Nanobody designs against a DUF86 domain-containing protein

Target sequence: MSFADLDYVRHILDETRYLQTASAGLEQTKFIRDETLRRAFVRSIGIIGEAARHVSEQFQNKYPAIEWRSMAGMRNRLIHNYLGVDYDIVWDVVTNKVPALRNELERVLQQESRTQRDG

Starting nanobody (VHH) sequence: EVQLVESGGGLVQTGDSLRLSCAASGSTTSGDTMAWFRQAPGKQRELVARVYSTGTAEYADFAKVRFTISRDTAKQTVYLQMSSLRPEDTAVYYCAVYRFADRYWGQGTQVTVSS

Computed backbone of the complex, before any changes:
């Protein structure tokens, strides 16, 4: 495992923490109407996707329960959509996927930290 | 590759009930949100209801009283119980599953409500 992989995981975690905090207590109708927040969420999801794209295949294979390929494609699908961003999909990612992803990556980071210290 | 197969549509009369089913297969997980949408002729496809991995459901305003979404996680199946059907509920009903920045659709099942 390289330190680069763990750095990308930490970047993903930072973004998931922001998304969970910023979406806490938020209703979808208010999210749809908040142009600034919508753009911030899309940017954060894009950062998650970019970081996931750089995580090595070896690291991805060690943690196959994490949907690395699905995350890696997010930036292109969201940012390059001619017809505008589908904020229903953004809402699902932030409210349904991000909490589980954060929990999984926190566990991964804790496990990798123990391995690095023992080595 | 997710495959979604809807069933349970048909021709019914005003006031009838119908239960739609959608079985998901392929690369899906219990963590995926599942939903029902509908599309009447000449109209845009619209959300009817969705159910998150937590079991929490959300409904469009027109569906809140008359429709119930539920899921059977073991079967990877989502249901839509429709009651007190009206002619304006006539539409093709589509199942959807959400996967990170993607939304997959079934082929749809026709519901026709006669007066």
């Amino acid at each position: 495992m390289s330190f680069a992989d763990l750095d990308y995981v930490r970047h993903i975690l930072d973004e998931t923490r922001y998304l969970q905090t910023a979406s806490a207590g938020l209703e979808q109708t208010k999210f749809i109407r908040d142009e600034t927040l919508r753009r911030a969420f899309v940017r954060s999801i894009g950062i998650i996707g970019e970081a996931a794209r750089h995580v090595s295949e070896q690291f991805q294979n060690k943690y196959p329960a994490i949907e690395w390929r699905s995350m890696a494609g997010m930036r292109n699908r969201l940012i390059h959509n001619y017809l505008g961003v589908d904020y229903d999909i953004v809402w699902d990612v932030v409210t349904n996927k991000v909490p589980a992803l954060r929990n999984e990556l926190e566990r991964v980071l804790q496990q990798e930290s123990r391995t690095q210290r023992d080595g | 590759e997710v495959q979604l197969v809807e069933s349970g549509g048909g021709l019914v009369q005003t006031g009838d009930s119908l239960r739609l089913s959608c079985a998901a297969s392929g690369s899906t997980t219990s963590g995926d949100t599942m939903a029902w949408f509908r599309q009447a002729p000449g109209k845009q496809r619209e959300l009817v209801a969705r159910v998150y991995s937590t079991g929490t459901a959300e409904y469009a305003d027109f569906a809140k009283v008359r429709f119930t979404i539920s899921r059977d996680t073991a079967k990877q199946t989502v249901y839509l119980q429709m009651s007190s059907l009206r002619p304006e509920d006539t539409a093709v009903y589509y199942c959807a599953v959400y996967r990170f920045a993607d939304r997959y659709w079934g082929q749809g099942t026709q519901v026709t409500v006669s007066s």

The site is mostly helical, taking in target residues S70 to R77 and D88 to K97, with E67 and D86 in loops. At the start, the binder's CDR1 and CDR2 gather around target N96, while CDR3 reaches from the target's methionines M71 and M74 to its acidic D86 and D88. Numbering is sequential along each chain and follows no antibody scheme.

All structures and binding effects here are computed predictions, with no laboratory measurement behind them. Each design changes the binder and is compared with the parent sequence, meaning the best one so far.

The first design is G31Y+T33K, in CDR1. The backbone of binder G31 hydrogen bonds to target N96 and K97, and binder T33 hydrogen bonds to target D92 and N96. Predicted affinity falls sharply, and the starting sequence remains the parent. The variant has no reliable pose. Two much larger side chains may crowd this close approach, but their effects cannot be separated.

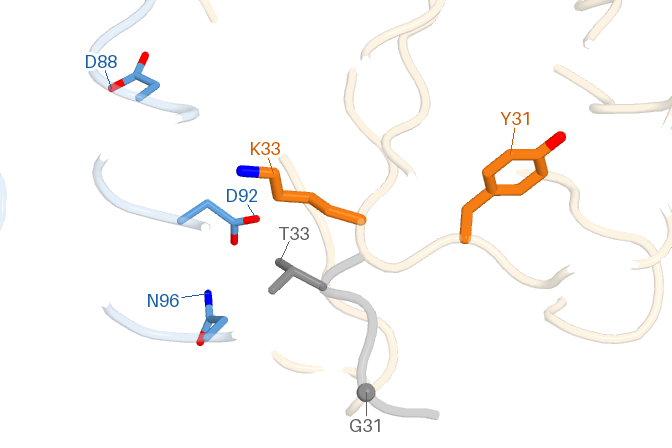
G31Y+T33K near target D88, D92 and N96, with old side chains in gray, new ones in orange and target residues in blue. In every panel, a dashed line is a polar contact in that particular model; the text follows the consensus of the predictions, so the two can differ.

Y52R changes a CDR2 tyrosine that hydrogen bonds to target W91 and rests against target N96. This is expected to be a stronger binder, and it becomes the parent sequence. The arginine still lies against N96 and now hydrogen bonds to target T95. A flexible, positive side chain may suit a helix bearing the acidic D92, though the contacts alone do not settle the reason.

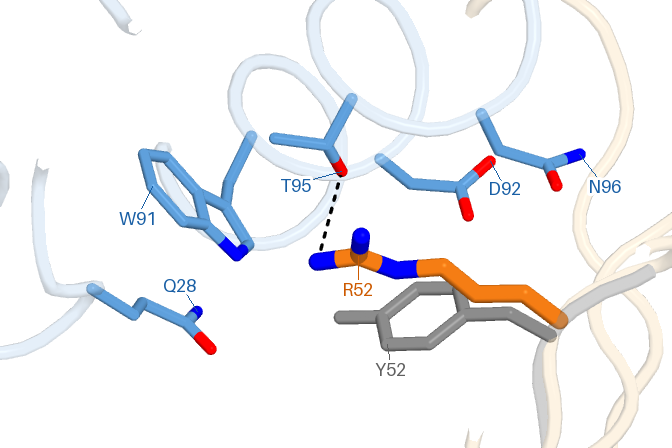
Y52R with target Q28, W91, D92, T95 and N96.

R103Y replaces the CDR3 arginine that forms salt bridges with target D86 and D88 and leans on target I89. Predicted affinity falls a long way, so the change is dropped. No dependable binding position emerges. Tyrosine has no charge to offer the aspartates, which probably accounts for the loss.

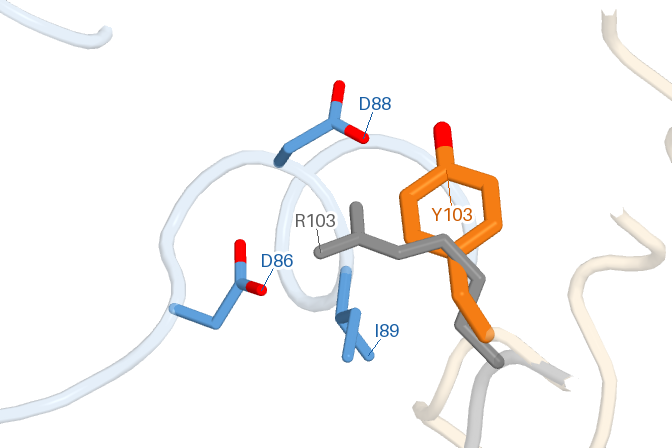
R103Y laid onto the earlier design's pose, with target D86, D88 and I89.

In Y98H, the outgoing CDR3 tyrosine hydrogen bonds to target D88 and packs against both D88 and D92. The result is expected to be a much weaker binder and is set aside. The histidine only grazes D92, and its shorter side chain apparently cannot reach D88. Binder R52 gains a salt bridge with D92, while the backbone of binder G31 loses its bond to target N96.

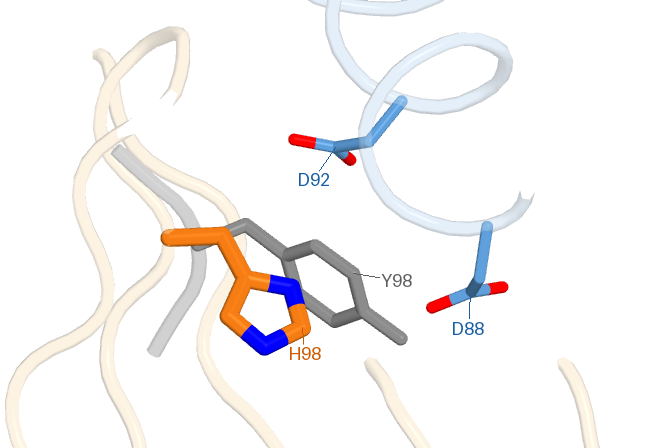
Y98H beside target D88 and D92.

D32Y swaps out the CDR1 aspartate that makes a salt bridge with target K97. Predicted affinity falls steeply, and the parent sequence stands. The variant cannot be placed with confidence. This parent may depend on the charge pair, or may accommodate the ring poorly.

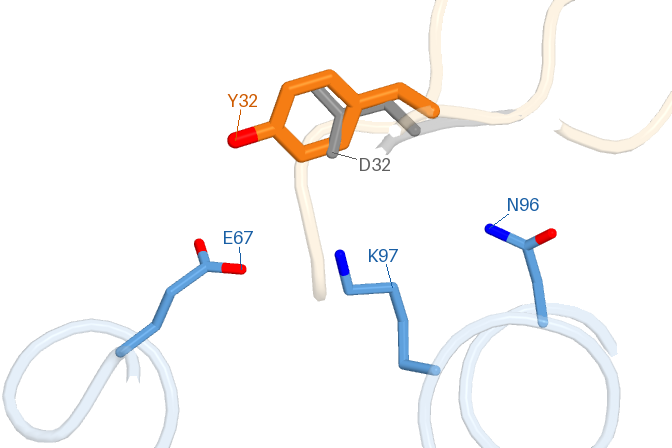
D32Y with target E67, N96 and K97.

G31L+F100L alters two loops. Binder G31 makes its backbone bonds to target N96 and K97, while binder F100 in CDR3 nestles among target E67, S70, M71, M74, V93 and K97. A far weaker binder is expected, and neither change is kept. The pose is too uncertain to read. Leucine could underfill the phenylalanine's pocket, crowd position 31, or both.

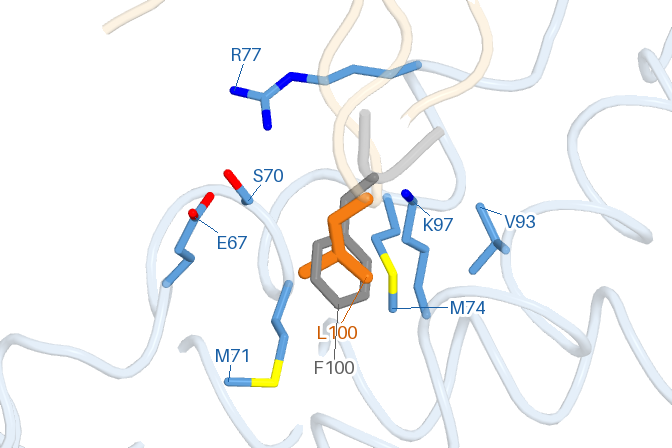
F100L among target E67, S70, M71, M74, R77, V93 and K97.

T56I changes a CDR2 threonine that has no lasting contact with the target. Predicted affinity stays about level, and the parent sequence is retained. The isoleucine also stays clear of the target, so its added hydrophobic surface presumably has nothing to bury against.

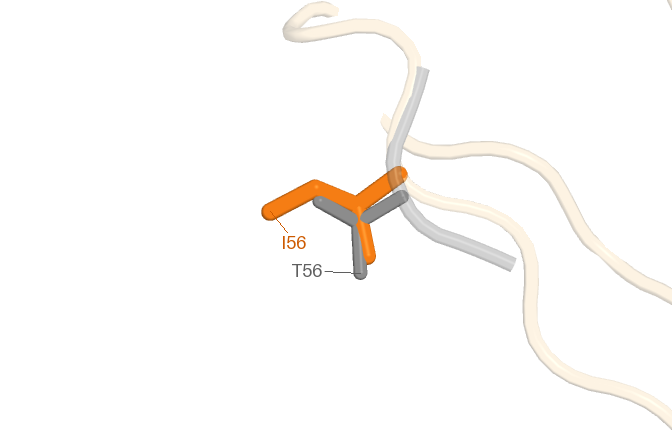
T56I, with no target residue close enough to be drawn.

The next design is S53P+R103S. Binder S53 in CDR2 hydrogen bonds to target N96 through both backbone and side chain, and binder R103 pairs with target D86 and D88. Predicted affinity falls heavily, and both changes are discarded. No trustworthy pose is found. Proline lacks a hydroxyl and a backbone NH, and serine cannot supply arginine's charge, so either change could be responsible.

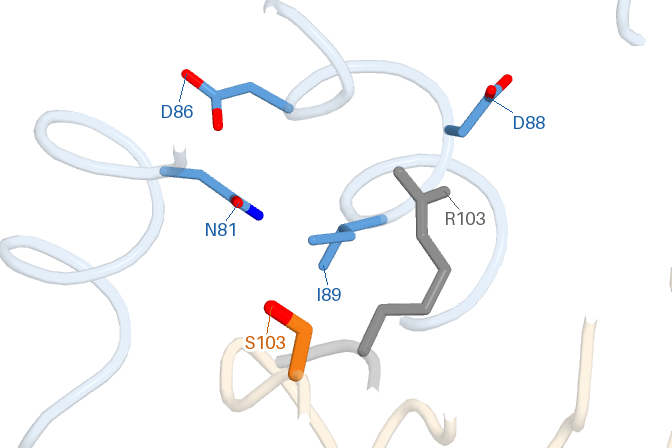
R103S with target N81, D86, D88 and I89.

T33S+T54D pairs a CDR1 change with one in CDR2. In the parent sequence, binder T33 hydrogen bonds to target D92, and binder T54 has no steady partner. This is expected to be a much stronger binder, and it takes over as the parent. S33 bonds to both D92 and N96 of the target, while D54 makes no steady contact. Binder E58 gains a hydrogen bond to target W91, and binder R99 pairs with target E67, although it also nears the like-charged K97. Binder R52 loses its bond to T95. Removing a methyl group may let CDR1 settle closer, but neither change is tried alone, so the credit is shared.

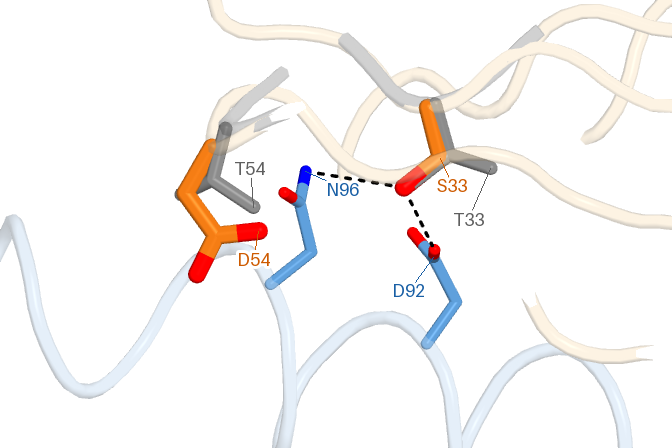
T33S+T54D with target D92 and N96.

F100W enlarges the binder ring that sits against target E67, S70, M71, M74 and K97. Predicted affinity rises, and the tryptophan is carried into the new parent sequence. It keeps those neighbors, extends to target V93 and L101, and hydrogen bonds to E67. The indole probably fills the largely hydrophobic pocket more completely while offering its NH to the acid at the rim. The gain comes even though binder R99 moves away from E67 and K97, and binder A101 leaves target L78.

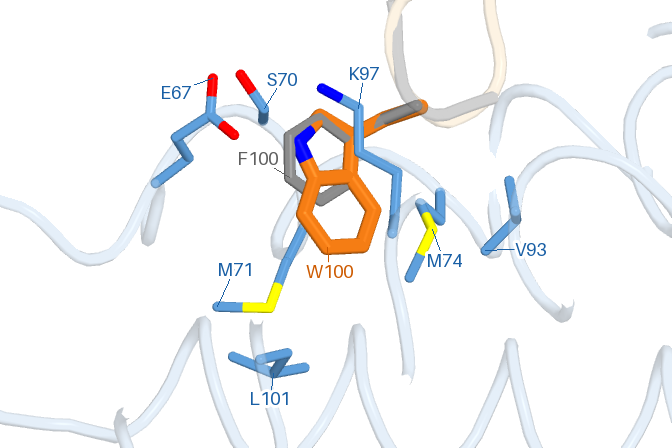
F100W among target E67, S70, M71, M74, V93, K97 and L101.

G31Y+R52Y puts tyrosines in CDR1 and CDR2. Binder G31 holds target N96 and K97 by its backbone, and binder R52 lies along target T95 and N96. Predicted affinity falls sharply, leaving the parent sequence in place. Y31 preserves the backbone bonds, Y52 bonds to target W91 and packs on N96, and binder R99 and A101 regain target E67 and L78. These contacts do not explain the loss. Undoing the earlier Y52R change plausibly contributes, and bulk at position 31 may too.

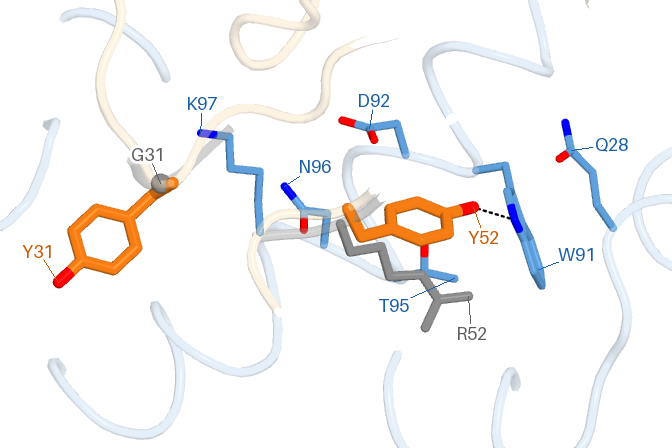
G31Y+R52Y with target Q28, W91, D92, T95, N96 and K97.

S53T adds a methyl group to the binder serine whose backbone and hydroxyl engage target N96. Predicted affinity hardly moves, and serine stays. Threonine makes the same hydrogen bonds, which suggests that either small hydroxyl residue serves here.

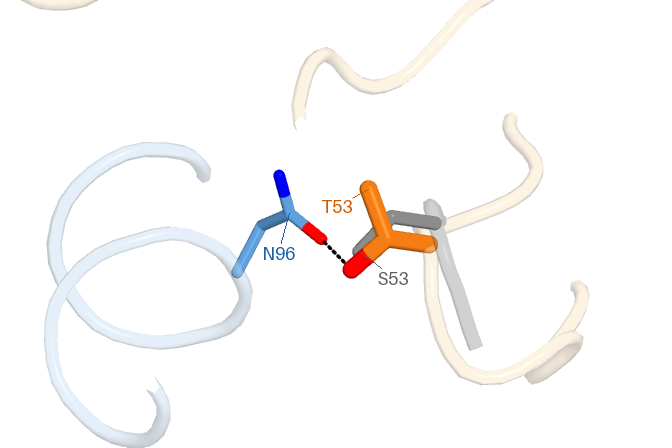
S53T beside target N96.

D32Y is now made on the parent sequence carrying S33, D54 and W100, where binder D32 still forms a salt bridge with target K97. Binding is expected to be about as strong as before, and the change is not adopted. The tyrosine packs against K97 and hydrogen bonds to target E67, which may offset the lost charge pair. The same change was very costly earlier, so the intervening changes seem to have made the interface more tolerant.

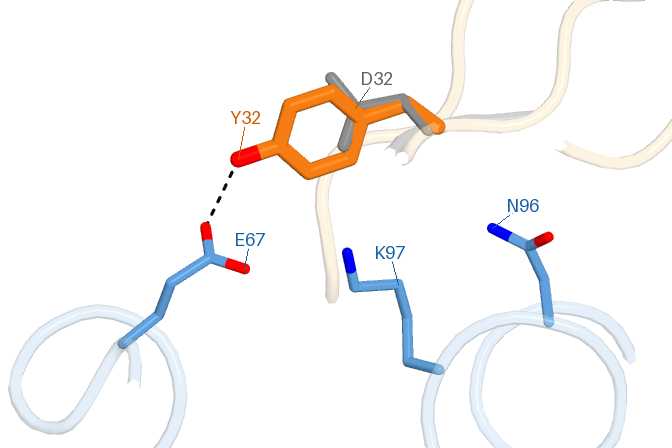
D32Y with target E67, N96 and K97.

R50Y replaces a CDR2 arginine that hydrogen bonds to target Q28 and forms a salt bridge with target D88. This design is expected to be a weaker binder and goes no further. The tyrosine instead bonds to and rests on target D92. Binder Y98 loses its hold on D88 and binder E58 its bond to W91, although binder A101 picks up target L78. The arginine likely helps organize the contacts around D88 as well as matching its charge.

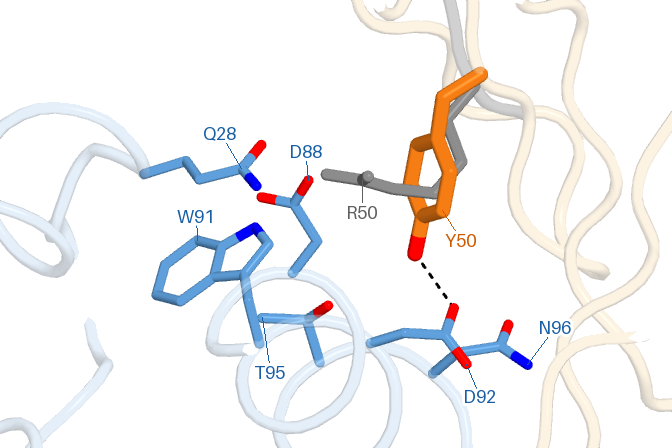
R50Y with target Q28, D88, W91, D92, T95 and N96.

W100Q changes the binder tryptophan that bonds to target E67 and fills the pocket lined by M71, M74, V93 and L101. Predicted affinity falls drastically, so tryptophan remains. The variant finds no convincing pose. Glutamine can donate a hydrogen bond but lacks a broad nonpolar face, suggesting that filling the pocket is the main job of this position.

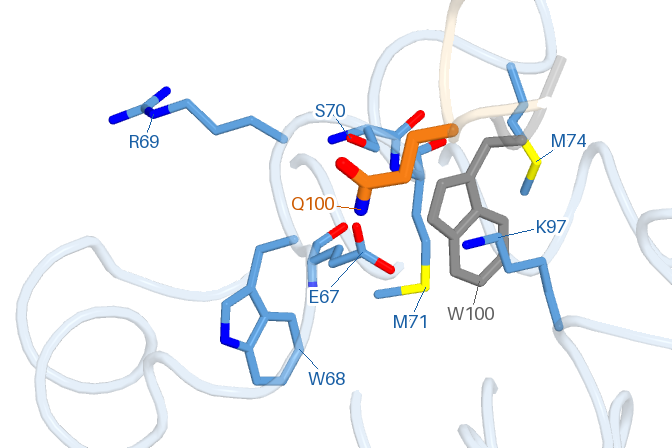
W100Q laid onto the earlier design's pose, with target E67, W68, R69, S70, M71, M74 and K97.

G31S gives a small side chain to the binder glycine whose backbone bonds to target N96 and K97. Predicted affinity is essentially unchanged, and the parent sequence keeps its glycine. Serine preserves the backbone bonds and adds a side-chain bond to K97. Binder R99 again pairs with target E67 while approaching the positive K97. There seems to be room for serine, but its extra bond may be worth little against competing water.

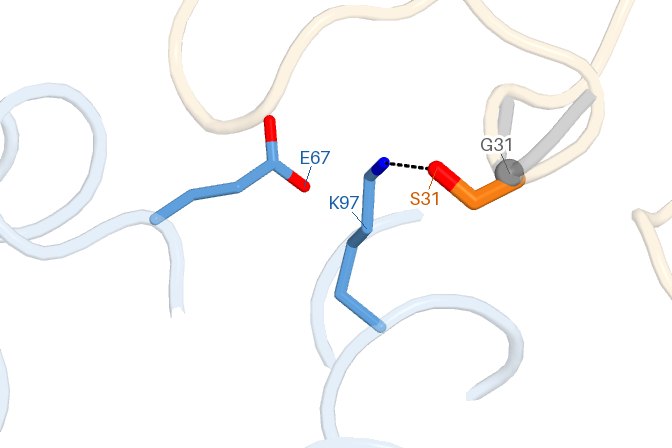
G31S with target E67 and K97.

Y98H is made on the current parent sequence, where binder Y98 hydrogen bonds to target D88 and packs against D88, I89 and D92. Predicted affinity falls, less steeply than on the earlier parent, and tyrosine is kept. Histidine packs on I89 and D92 but again misses D88, the likely cause of the loss. Binder R50 gains a salt bridge with D92, and binder S33 loses its bond to target N96.

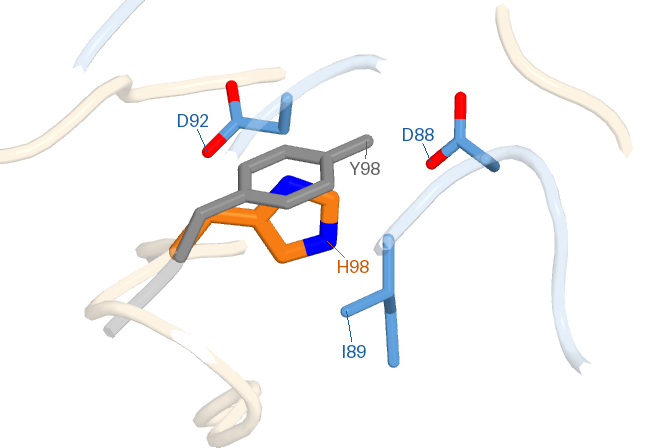
Y98H with target D88, I89 and D92.

R52Y+Y98H changes both the binder arginine lying along target T95 and N96 and the binder tyrosine bonded to target D88. A much weaker binder is expected, and the parent sequence holds. Y52 bonds to target W91 and packs on D92 and N96, while H98 touches only D92. Binder S33 loses N96, and binder D32 comes near the like-charged target E67. The fall is larger than for Y98H alone, which supports a preference for arginine over tyrosine at position 52.

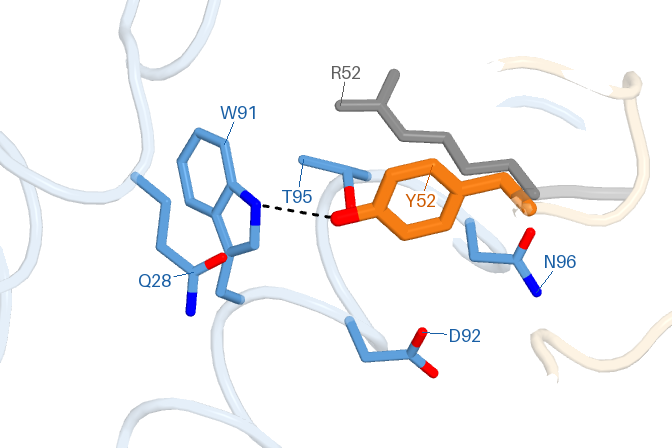
R52Y with target Q28, W91, D92, T95 and N96.

The best design overall is T33S+Y52R+T54D+F100W. It has a confidently modelled interface and is expected to be a much stronger binder than the starting nanobody.

Final sequence: EVQLVESGGGLVQTGDSLRLSCAASGSTTSGDSMAWFRQAPGKQRELVARVRSDGTAEYADFAKVRFTISRDTAKQTVYLQMSSLRPEDTAVYYCAVYRWADRYWGQGTQVTVSS

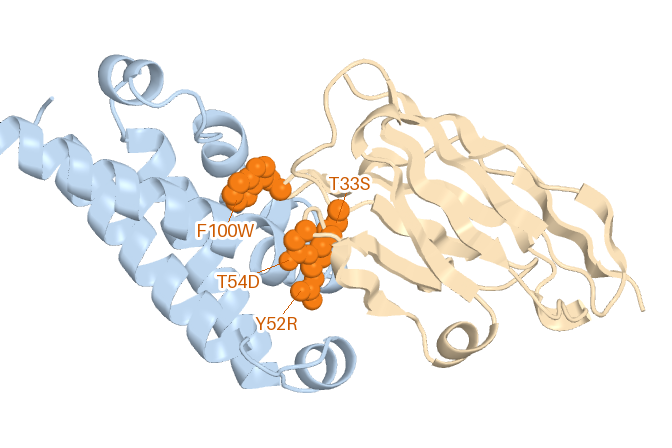
The final complex, with the target in pale blue, the binder in pale orange and side chains that differ from the start as orange spheres.

The predictions favor a large aromatic side chain at binder position 100, with tryptophan the best tried, filling the target pocket around M71, M74, V93 and L101 and bonding to E67. The target's acidic patch is best met by binder R103 at D86 and D88, binder R50 at D88, and binder Y98, whose hydroxyl reaches D88. Binder A101 and D102 cover target R77 in the model, though neither is varied.

Around target N96 and K97, the predictions favor small residues: glycine or serine at binder position 31, serine at 33 (tried only together with D54), and serine or threonine at 53. Arginine is preferred to tyrosine at 52. Aspartate at 32 is the safer choice, since tyrosine is tolerated only on the later parent, and isoleucine at 56 brings no benefit. The changes to avoid are removing the positive charge at 50 or 103, shortening Y98 and putting a smaller polar residue at 100. Bulky residues at 31 or 33 and proline at 53 are also suspect, although they appear only alongside other changes.